Designing a nanobody against a DUF2314 domain

The target is a DUF2314 domain-containing protein from Candidatus Magasanikbacteria.

Target sequence: MSIPSFQNDHFELNDGEAIHQESPTTFYMPPIEARKNLKAGDLVKLIFRMKEKSSDEISVERMWVIVDRKEGEEYVGKLDNDPVGDVYLKAGDEVRFEPRHVIQIDKK

Starting nanobody, numbered sequentially along the chain: QVQLVESGGGLVQAGGSLRLSCAASGFTYAIDVMAWYRQAPGKEREWVAAIYTFDGRTKYADSVKGRFTISRDNAKNTVYLQMNSLKPEDTAVYYCYVYSPRQYWGQGTQVTVSA

The predicted pose of the binder on its target:
Amino acid sequence: MSIPSFQNDHFELNDGEAIHQESPTTFYMPPIEARKNLKAGDLVKLIFRMKEKSSDEISVERMWVIVDRKEGEEYVGKLDNDPVGDVYLKAGDEVRFEPRHVIQIDKK
Amino acid sequence: QVQLVESGGGLVQAGGSLRLSCAASGFTYAIDVMAWYRQAPGKEREWVAAIYTFDGRTKYADSVKGRFTISRDNAKNTVYLQMNSLKPEDTAVYYCYVYSPRQYWGQGTQVTVSA
């Protein structure tokens, strides 16, 4: 499994660092240190871009992923809820991501 | 603490209308999607409608499209479901739903549509 992309997958993730760079006062990111130091069981919000099953449209949803582990500089987690859109992803599907994709962290 | 409070359910004759409300409070993180689900006796809970808070985009299940309208009060975390042209098959407990950062469901409000 690799970082999802439309070349190989039915979904991909928006680069939150790139969005922040373009809109720094309106799109906030957790500090890079927090995003690099996630532990198993942490919840993170990612921006999913997903191909719809029955149209050429792209559904965009901000959804939470529960972190399973870190592999090198990447994380593997599981989507923690079903998307609302008519898409292939479902809760429990594995998602590989990097610190640049993380737009929010639930630390309790 | 997180609360989702539904209201507006009741008994109505076929062809009638009801408006459901769901007020969300106590959430730590921004709510990105607010949705309605329903569950009829003996059936699985099914998605009905959703509204995305960022751009106001709405989506509907085919069974309710054209009859139901979801909307949101921009000043509050409150979502509405306007249900028109109600049919007996719309009879169900209707649940408000938010994911932030976990699933949250309201207690549900009963809608009963008589023939």

None of these binders has been made or tested, so every structure and binding effect is a prediction.

Problem: The starting nanobody is the template, the best design so far. Would swapping it for the S100T variant improve predicted binding?

Solution: No, a large setback. Ser100, in the binder's CDR3, only grazes the target's Trp64, yet threonine leaves no reliable bound model. Its extra methyl may disturb the loop, but the contacts do not explain the loss.

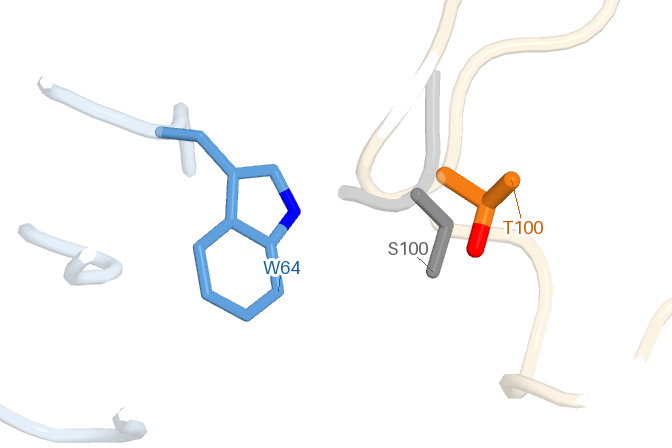
S100T beside target Trp64, with the old side chain gray, the new one orange and target residues blue. The close-ups each come from a single predicted structure, whose polar contacts are dashed; the text counts only contacts that most of the models share.

Problem: Up, down or flat: how does Y99L, in CDR3, affect predicted binding?

Solution: Far down. The binder's Tyr99 rests against target Trp64, Asp80 and Asn81 and hydrogen bonds to Asp80's side chain and backbone. Leucine gives no convincing placement, perhaps because it lacks tyrosine's reach and polar tip.

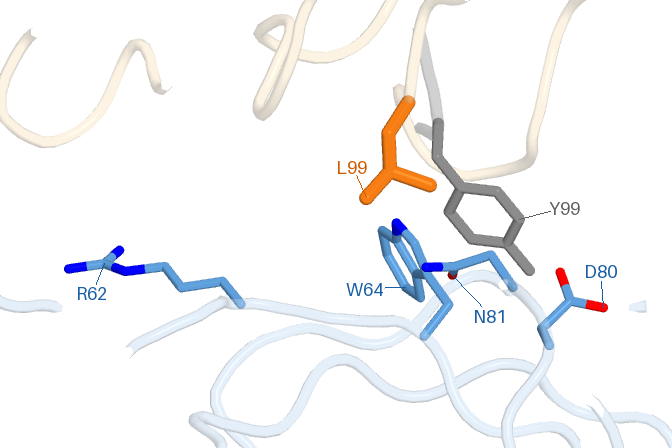
Y99L with target Arg62, Trp64, Asp80 and Asn81.

Problem: Is Y29L, in CDR1, estimated to strengthen, weaken or preserve binding?

Solution: It weakens it greatly, by this estimate. The binder's Tyr29 lies against target Trp64, Gln104 and Asp106, hydrogen bonding to Asp106 and the Ile105 backbone. Leucine's side chain cannot make such bonds, which may be why the complex becomes uncertain.

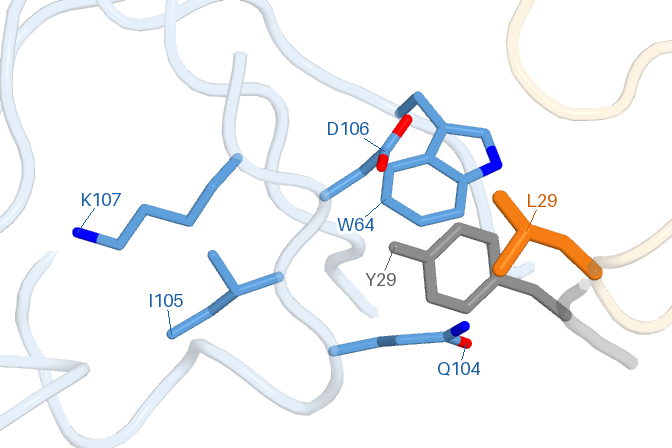
Y29L with target Trp64, Gln104, Ile105, Asp106 and Lys107.

Problem: What does S100G do to the binder's predicted affinity?

Solution: It lowers it. Glycine replaces a serine that scarcely meets target Trp64, and no dependable complex emerges. Since both larger and smaller residues lose, serine may help shape CDR3.

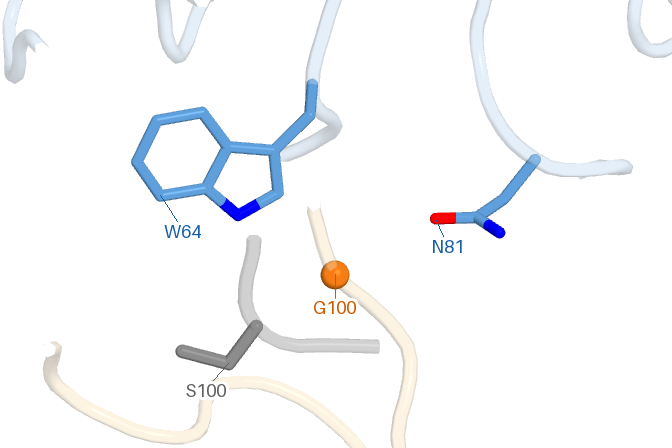
S100G with target Trp64 and Asn81.

Problem: Would Y99I be a predicted gain or loss for binding?

Solution: A loss. Tyrosine's contacts with target Trp64, Asp80 and Asn81 give way to an uncertain placement. Like leucine, isoleucine is probably too short and nonpolar for this partly polar patch.

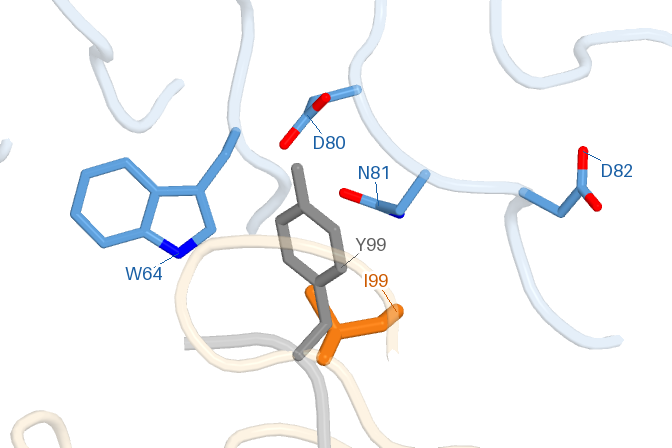
Y99I with target Trp64, Asp80, Asn81 and Asp82.

Problem: Would replacing the template with the A30E variant improve modelled binding?

Solution: Yes, an improvement, and it becomes the template. This CDR1 position only brushes target Lys45 before and after, while the binder's Tyr29 gains a hydrogen bond to the target's Lys107 backbone. Attraction between glutamate and Lys45 may help, although no salt bridge appears.

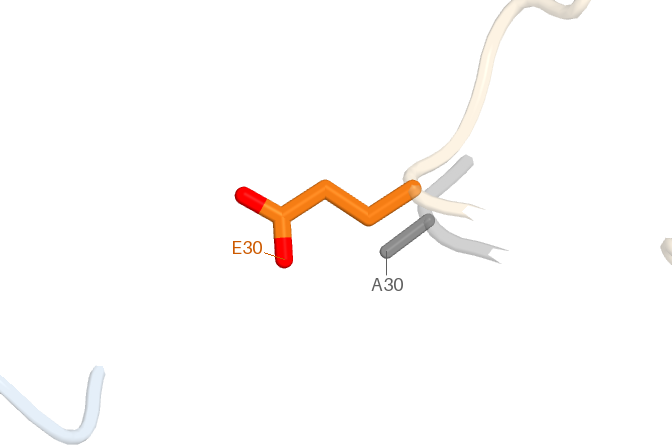
A30E, with no target residue near enough to be drawn.

Problem: Does Y99R send predicted binding up or down, or leave it flat?

Solution: Flat, so the template stays. Arginine gives up the target's Trp64 and Asp80, keeps Asn81, forms a salt bridge with Glu61 and hydrogen bonds to the Arg62 and Asp82 backbones. The binder shifts, gaining contacts along target Pro83 to Gly85, while its Tyr29 loses target Trp64 and Asp106. These gains and losses appear to cancel.

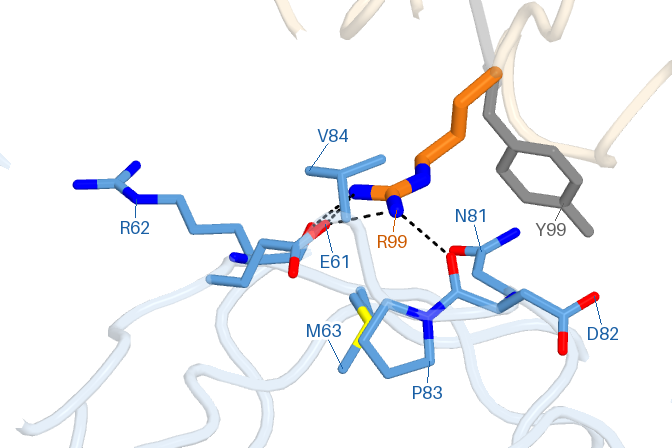
Y99R with target Glu61, Arg62, Asn81 and Asp82 among the residues drawn.

Problem: With Glu30 now in the binder, is Y29L expected to strengthen, weaken or preserve binding?

Solution: It is expected to weaken it sharply. Tyr29 here touches target Trp64, Gln104 and Asp106 and bonds to Asp106 and the Lys107 backbone. Leucine again yields no trustworthy complex, so Glu30 apparently cannot compensate.

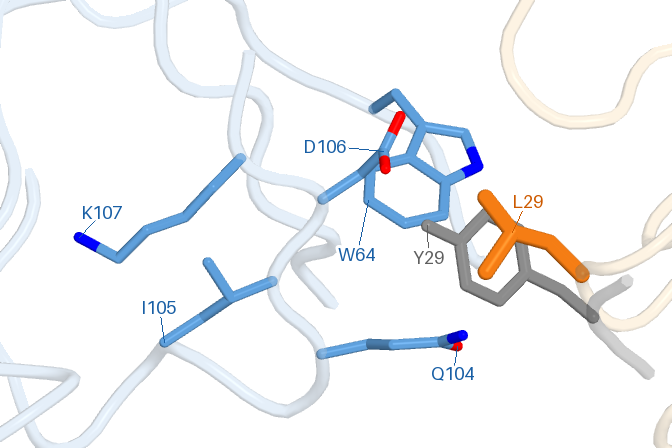
Y29L with target Trp64, Gln104, Ile105, Asp106 and Lys107.

Problem: What does Y29R do to computed affinity?

Solution: It lowers it greatly, and the binder's placement becomes uncertain. Arginine could in principle pair with target Asp106, but it may fit poorly where the ring meets Trp64, or be repelled by nearby target lysines.

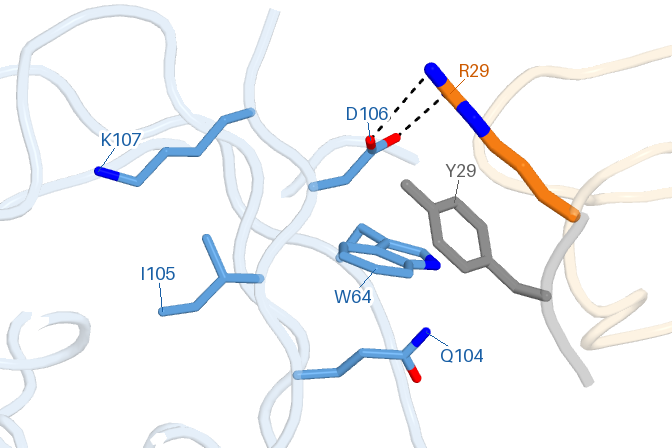
Y29R with target Trp64, Gln104, Ile105, Asp106 and Lys107.

Problem: Would P101K, in CDR3, be a gain or a loss for predicted binding?

Solution: A gain, and it is carried forward. Proline touches target Leu43 and Trp64. Lysine keeps Trp64 and adds a salt bridge to Asp106, despite the like-charged target Lys108 nearby. Its long hydrocarbon stem and charged tip plausibly suit an aromatic residue beside an acid.

The binder also shifts. Its Glu30 now forms a salt bridge with target Lys45, its Tyr97 meets Val84 and its Tyr99 meets Met63. Meanwhile its Tyr29 loses target Trp64 and Lys107, and its Arg57 loses a bond to the Val60 backbone.

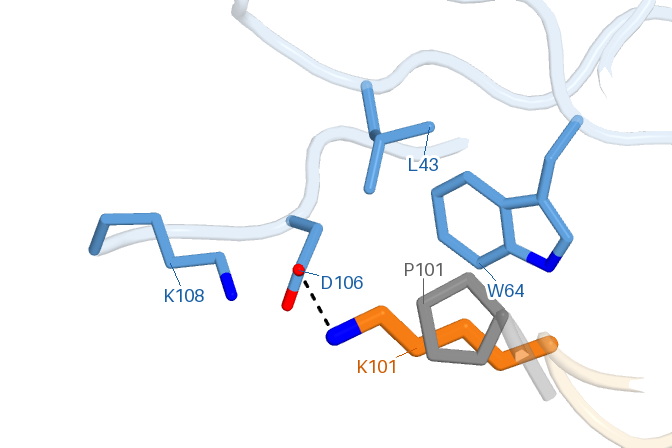
P101K with target Leu43, Trp64, Asp106 and Lys108.

Problem: Would adopting Y52R and R57A together, both in CDR2, improve predicted binding?

Solution: No, it is a lateral change, and neither is kept. The binder's Tyr52 touches and hydrogen bonds to target Glu61, whereas Arg52 lies against Val60 and bonds to its backbone. Arg57 only skims target Ile58 and Val60, and alanine makes no lasting contact. One polar contact seems to replace another.

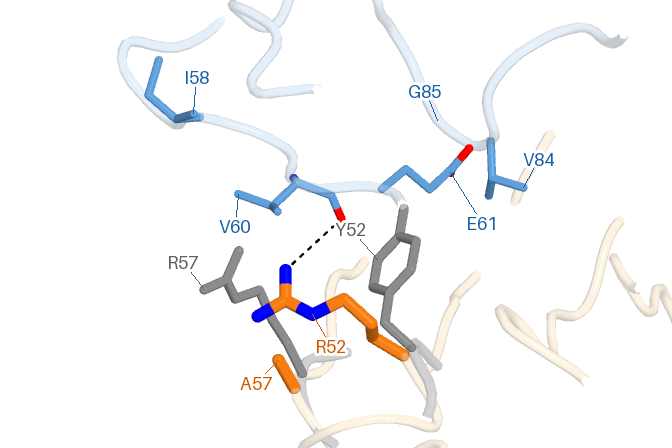
Y52R and R57A with target Ile58, Val60, Glu61, Val84 and Gly85.

Problem: Up, down or flat: what is predicted for binding with Y29N?

Solution: Flat, and the template is unchanged. Since the shift, the binder's Tyr29 holds only a hydrogen bond to target Asp106, and asparagine makes no stable contact. The position probably matters less now that the binder's Lys101 engages Trp64 and Asp106, though asparagine is untested in the earlier templates.

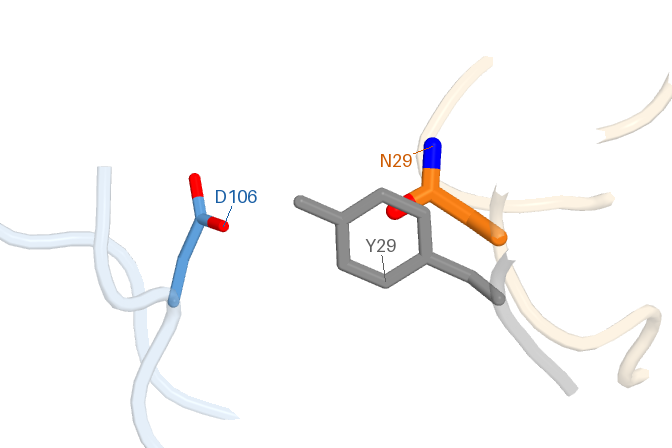
Y29N with target Asp106.

Problem: By your best estimate, does E30N strengthen, weaken or preserve binding?

Solution: It weakens it, by this estimate. Glutamate's salt bridge to target Lys45 disappears, and the shorter, neutral asparagine finds no regular partner. This suggests the charge pairing is useful.

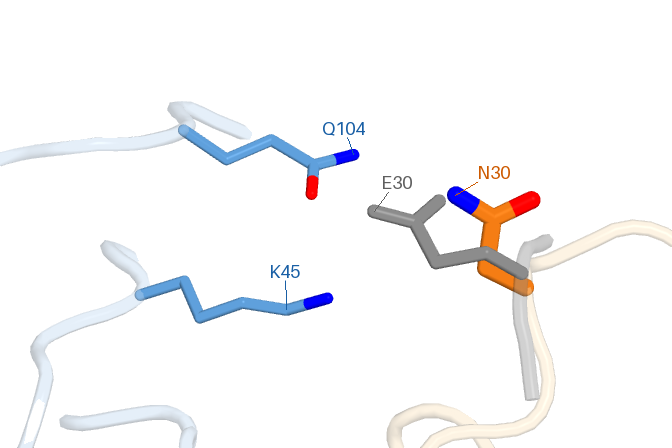
E30N with target Lys45 and Gln104.

Problem: What do Y52N and Y97F together do to predicted affinity?

Solution: They raise it, and both enter the template. The binder's Asn52 trades tyrosine's contact with target Glu61 for a hydrogen bond to the Val60 backbone. Phe97, in CDR3, rests on target Val84 as tyrosine does. The binder's Lys59 leaves target Glu52 for a salt bridge with Glu61 and hydrogen bonds to Ser59 and the Val84 backbone. A smaller residue 52 may make room for this, but neither change is tested alone.

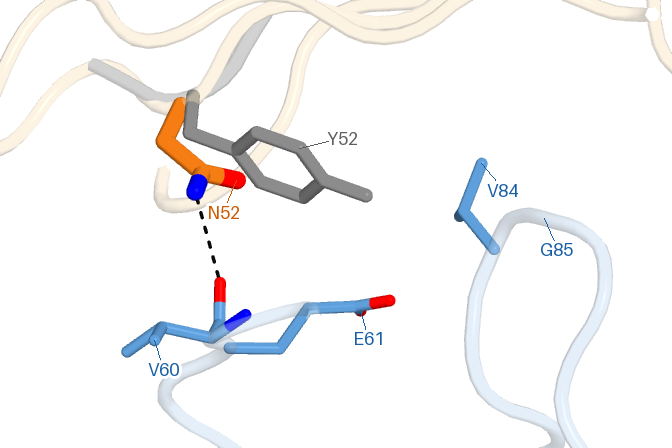
Y52N with target Val60, Glu61, Val84 and Gly85.

Problem: Would Y99F with Q103R, both in CDR3, be a predicted gain or loss for binding?

Solution: A large loss, with no credible bound model. The binder's Tyr99 now lies against target Met63, Trp64 and Asn81 and bonds to the Trp64 backbone. Its Gln103 touches target Asn81 and bonds to the Asp82 backbone. Removing the hydroxyl, lengthening residue 103, or both could be responsible.

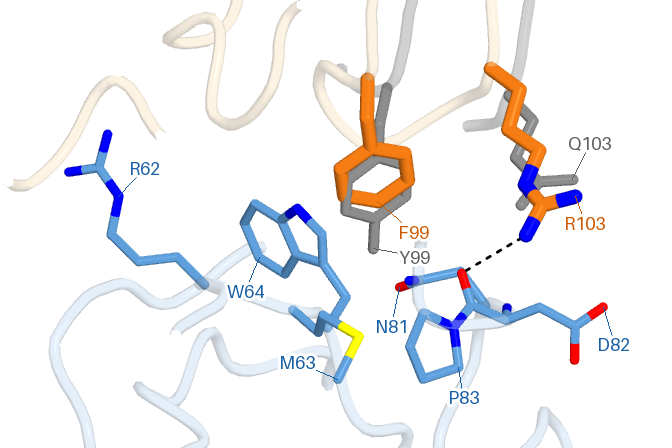
Y99F and Q103R with target Met63, Trp64, Asn81 and Asp82 among the residues drawn.

Problem: Would swapping the template for the variant with F97Y and Y99F improve predicted binding?

Solution: No, a setback. Residue 97 still touches target Val84. Phe99 keeps target Trp64 and Asn81 but loses Met63 and the backbone hydrogen bond, and the binder's Phe54 comes off target Val60. The missing hydroxyl at 99 is a plausible cause, but restoring Tyr97 may contribute.

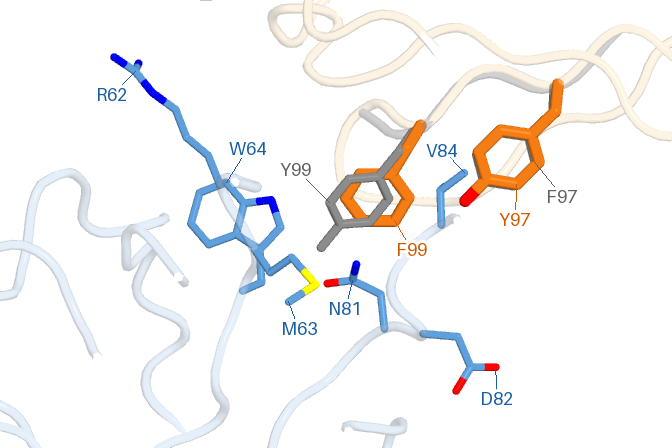
F97Y and Y99F with target Met63, Trp64, Asn81 and Val84 among the residues drawn.

Problem: Up, down or flat: how does Y99M affect modelled binding?

Solution: Down. Methionine retains only target Asn81, losing Met63, Trp64 and the backbone bond. A flexible nonpolar chain appears unable to replace tyrosine's ring and hydroxyl.

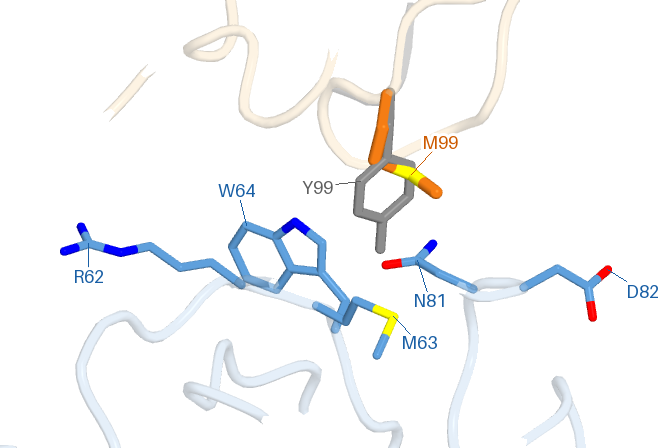
Y99M with target Arg62, Met63, Trp64, Asn81 and Asp82.

The best design carries A30E, Y52N, Y97F and P101K. It is predicted to bind far better than the starting nanobody, with moderate confidence in the modelled interface.

Final sequence: QVQLVESGGGLVQAGGSLRLSCAASGFTYEIDVMAWYRQAPGKEREWVAAINTFDGRTKYADSVKGRFTISRDNAKNTVYLQMNSLKPEDTAVYYCFVYSKRQYWGQGTQVTVSA

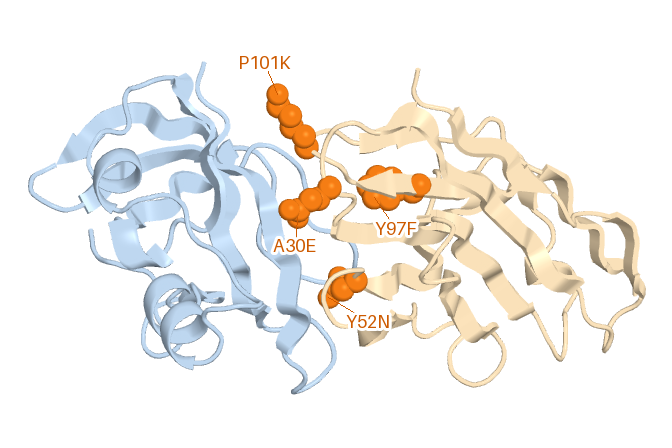
The final complex, with the target pale blue, the binder pale orange and side chains that differ from the start as orange spheres.

The predictions favor a binder that surrounds target Trp64 and matches the charges nearby. Binder position 99 appears to need a long side chain that donates hydrogen bonds: tyrosine is retained, and arginine matches it in an earlier template. Lysine is favored at 101, against target Trp64 and Asp106, and glutamate at 30, joining the binder's Asp32 at target Lys45. The binder's Asn52 and Phe97 are favored as a pair. In the final model, its Val33, Trp47 and Phe97 cover target Val84 with nonpolar surface, while its Lys59 pairs with target Glu61.

The predictions argue against nonpolar replacements at binder position 99, threonine or glycine at 100, and losing the acid at 30. Leucine and arginine at 29 are strongly disfavored in the earlier templates, although asparagine is tolerated there once Lys101 is present.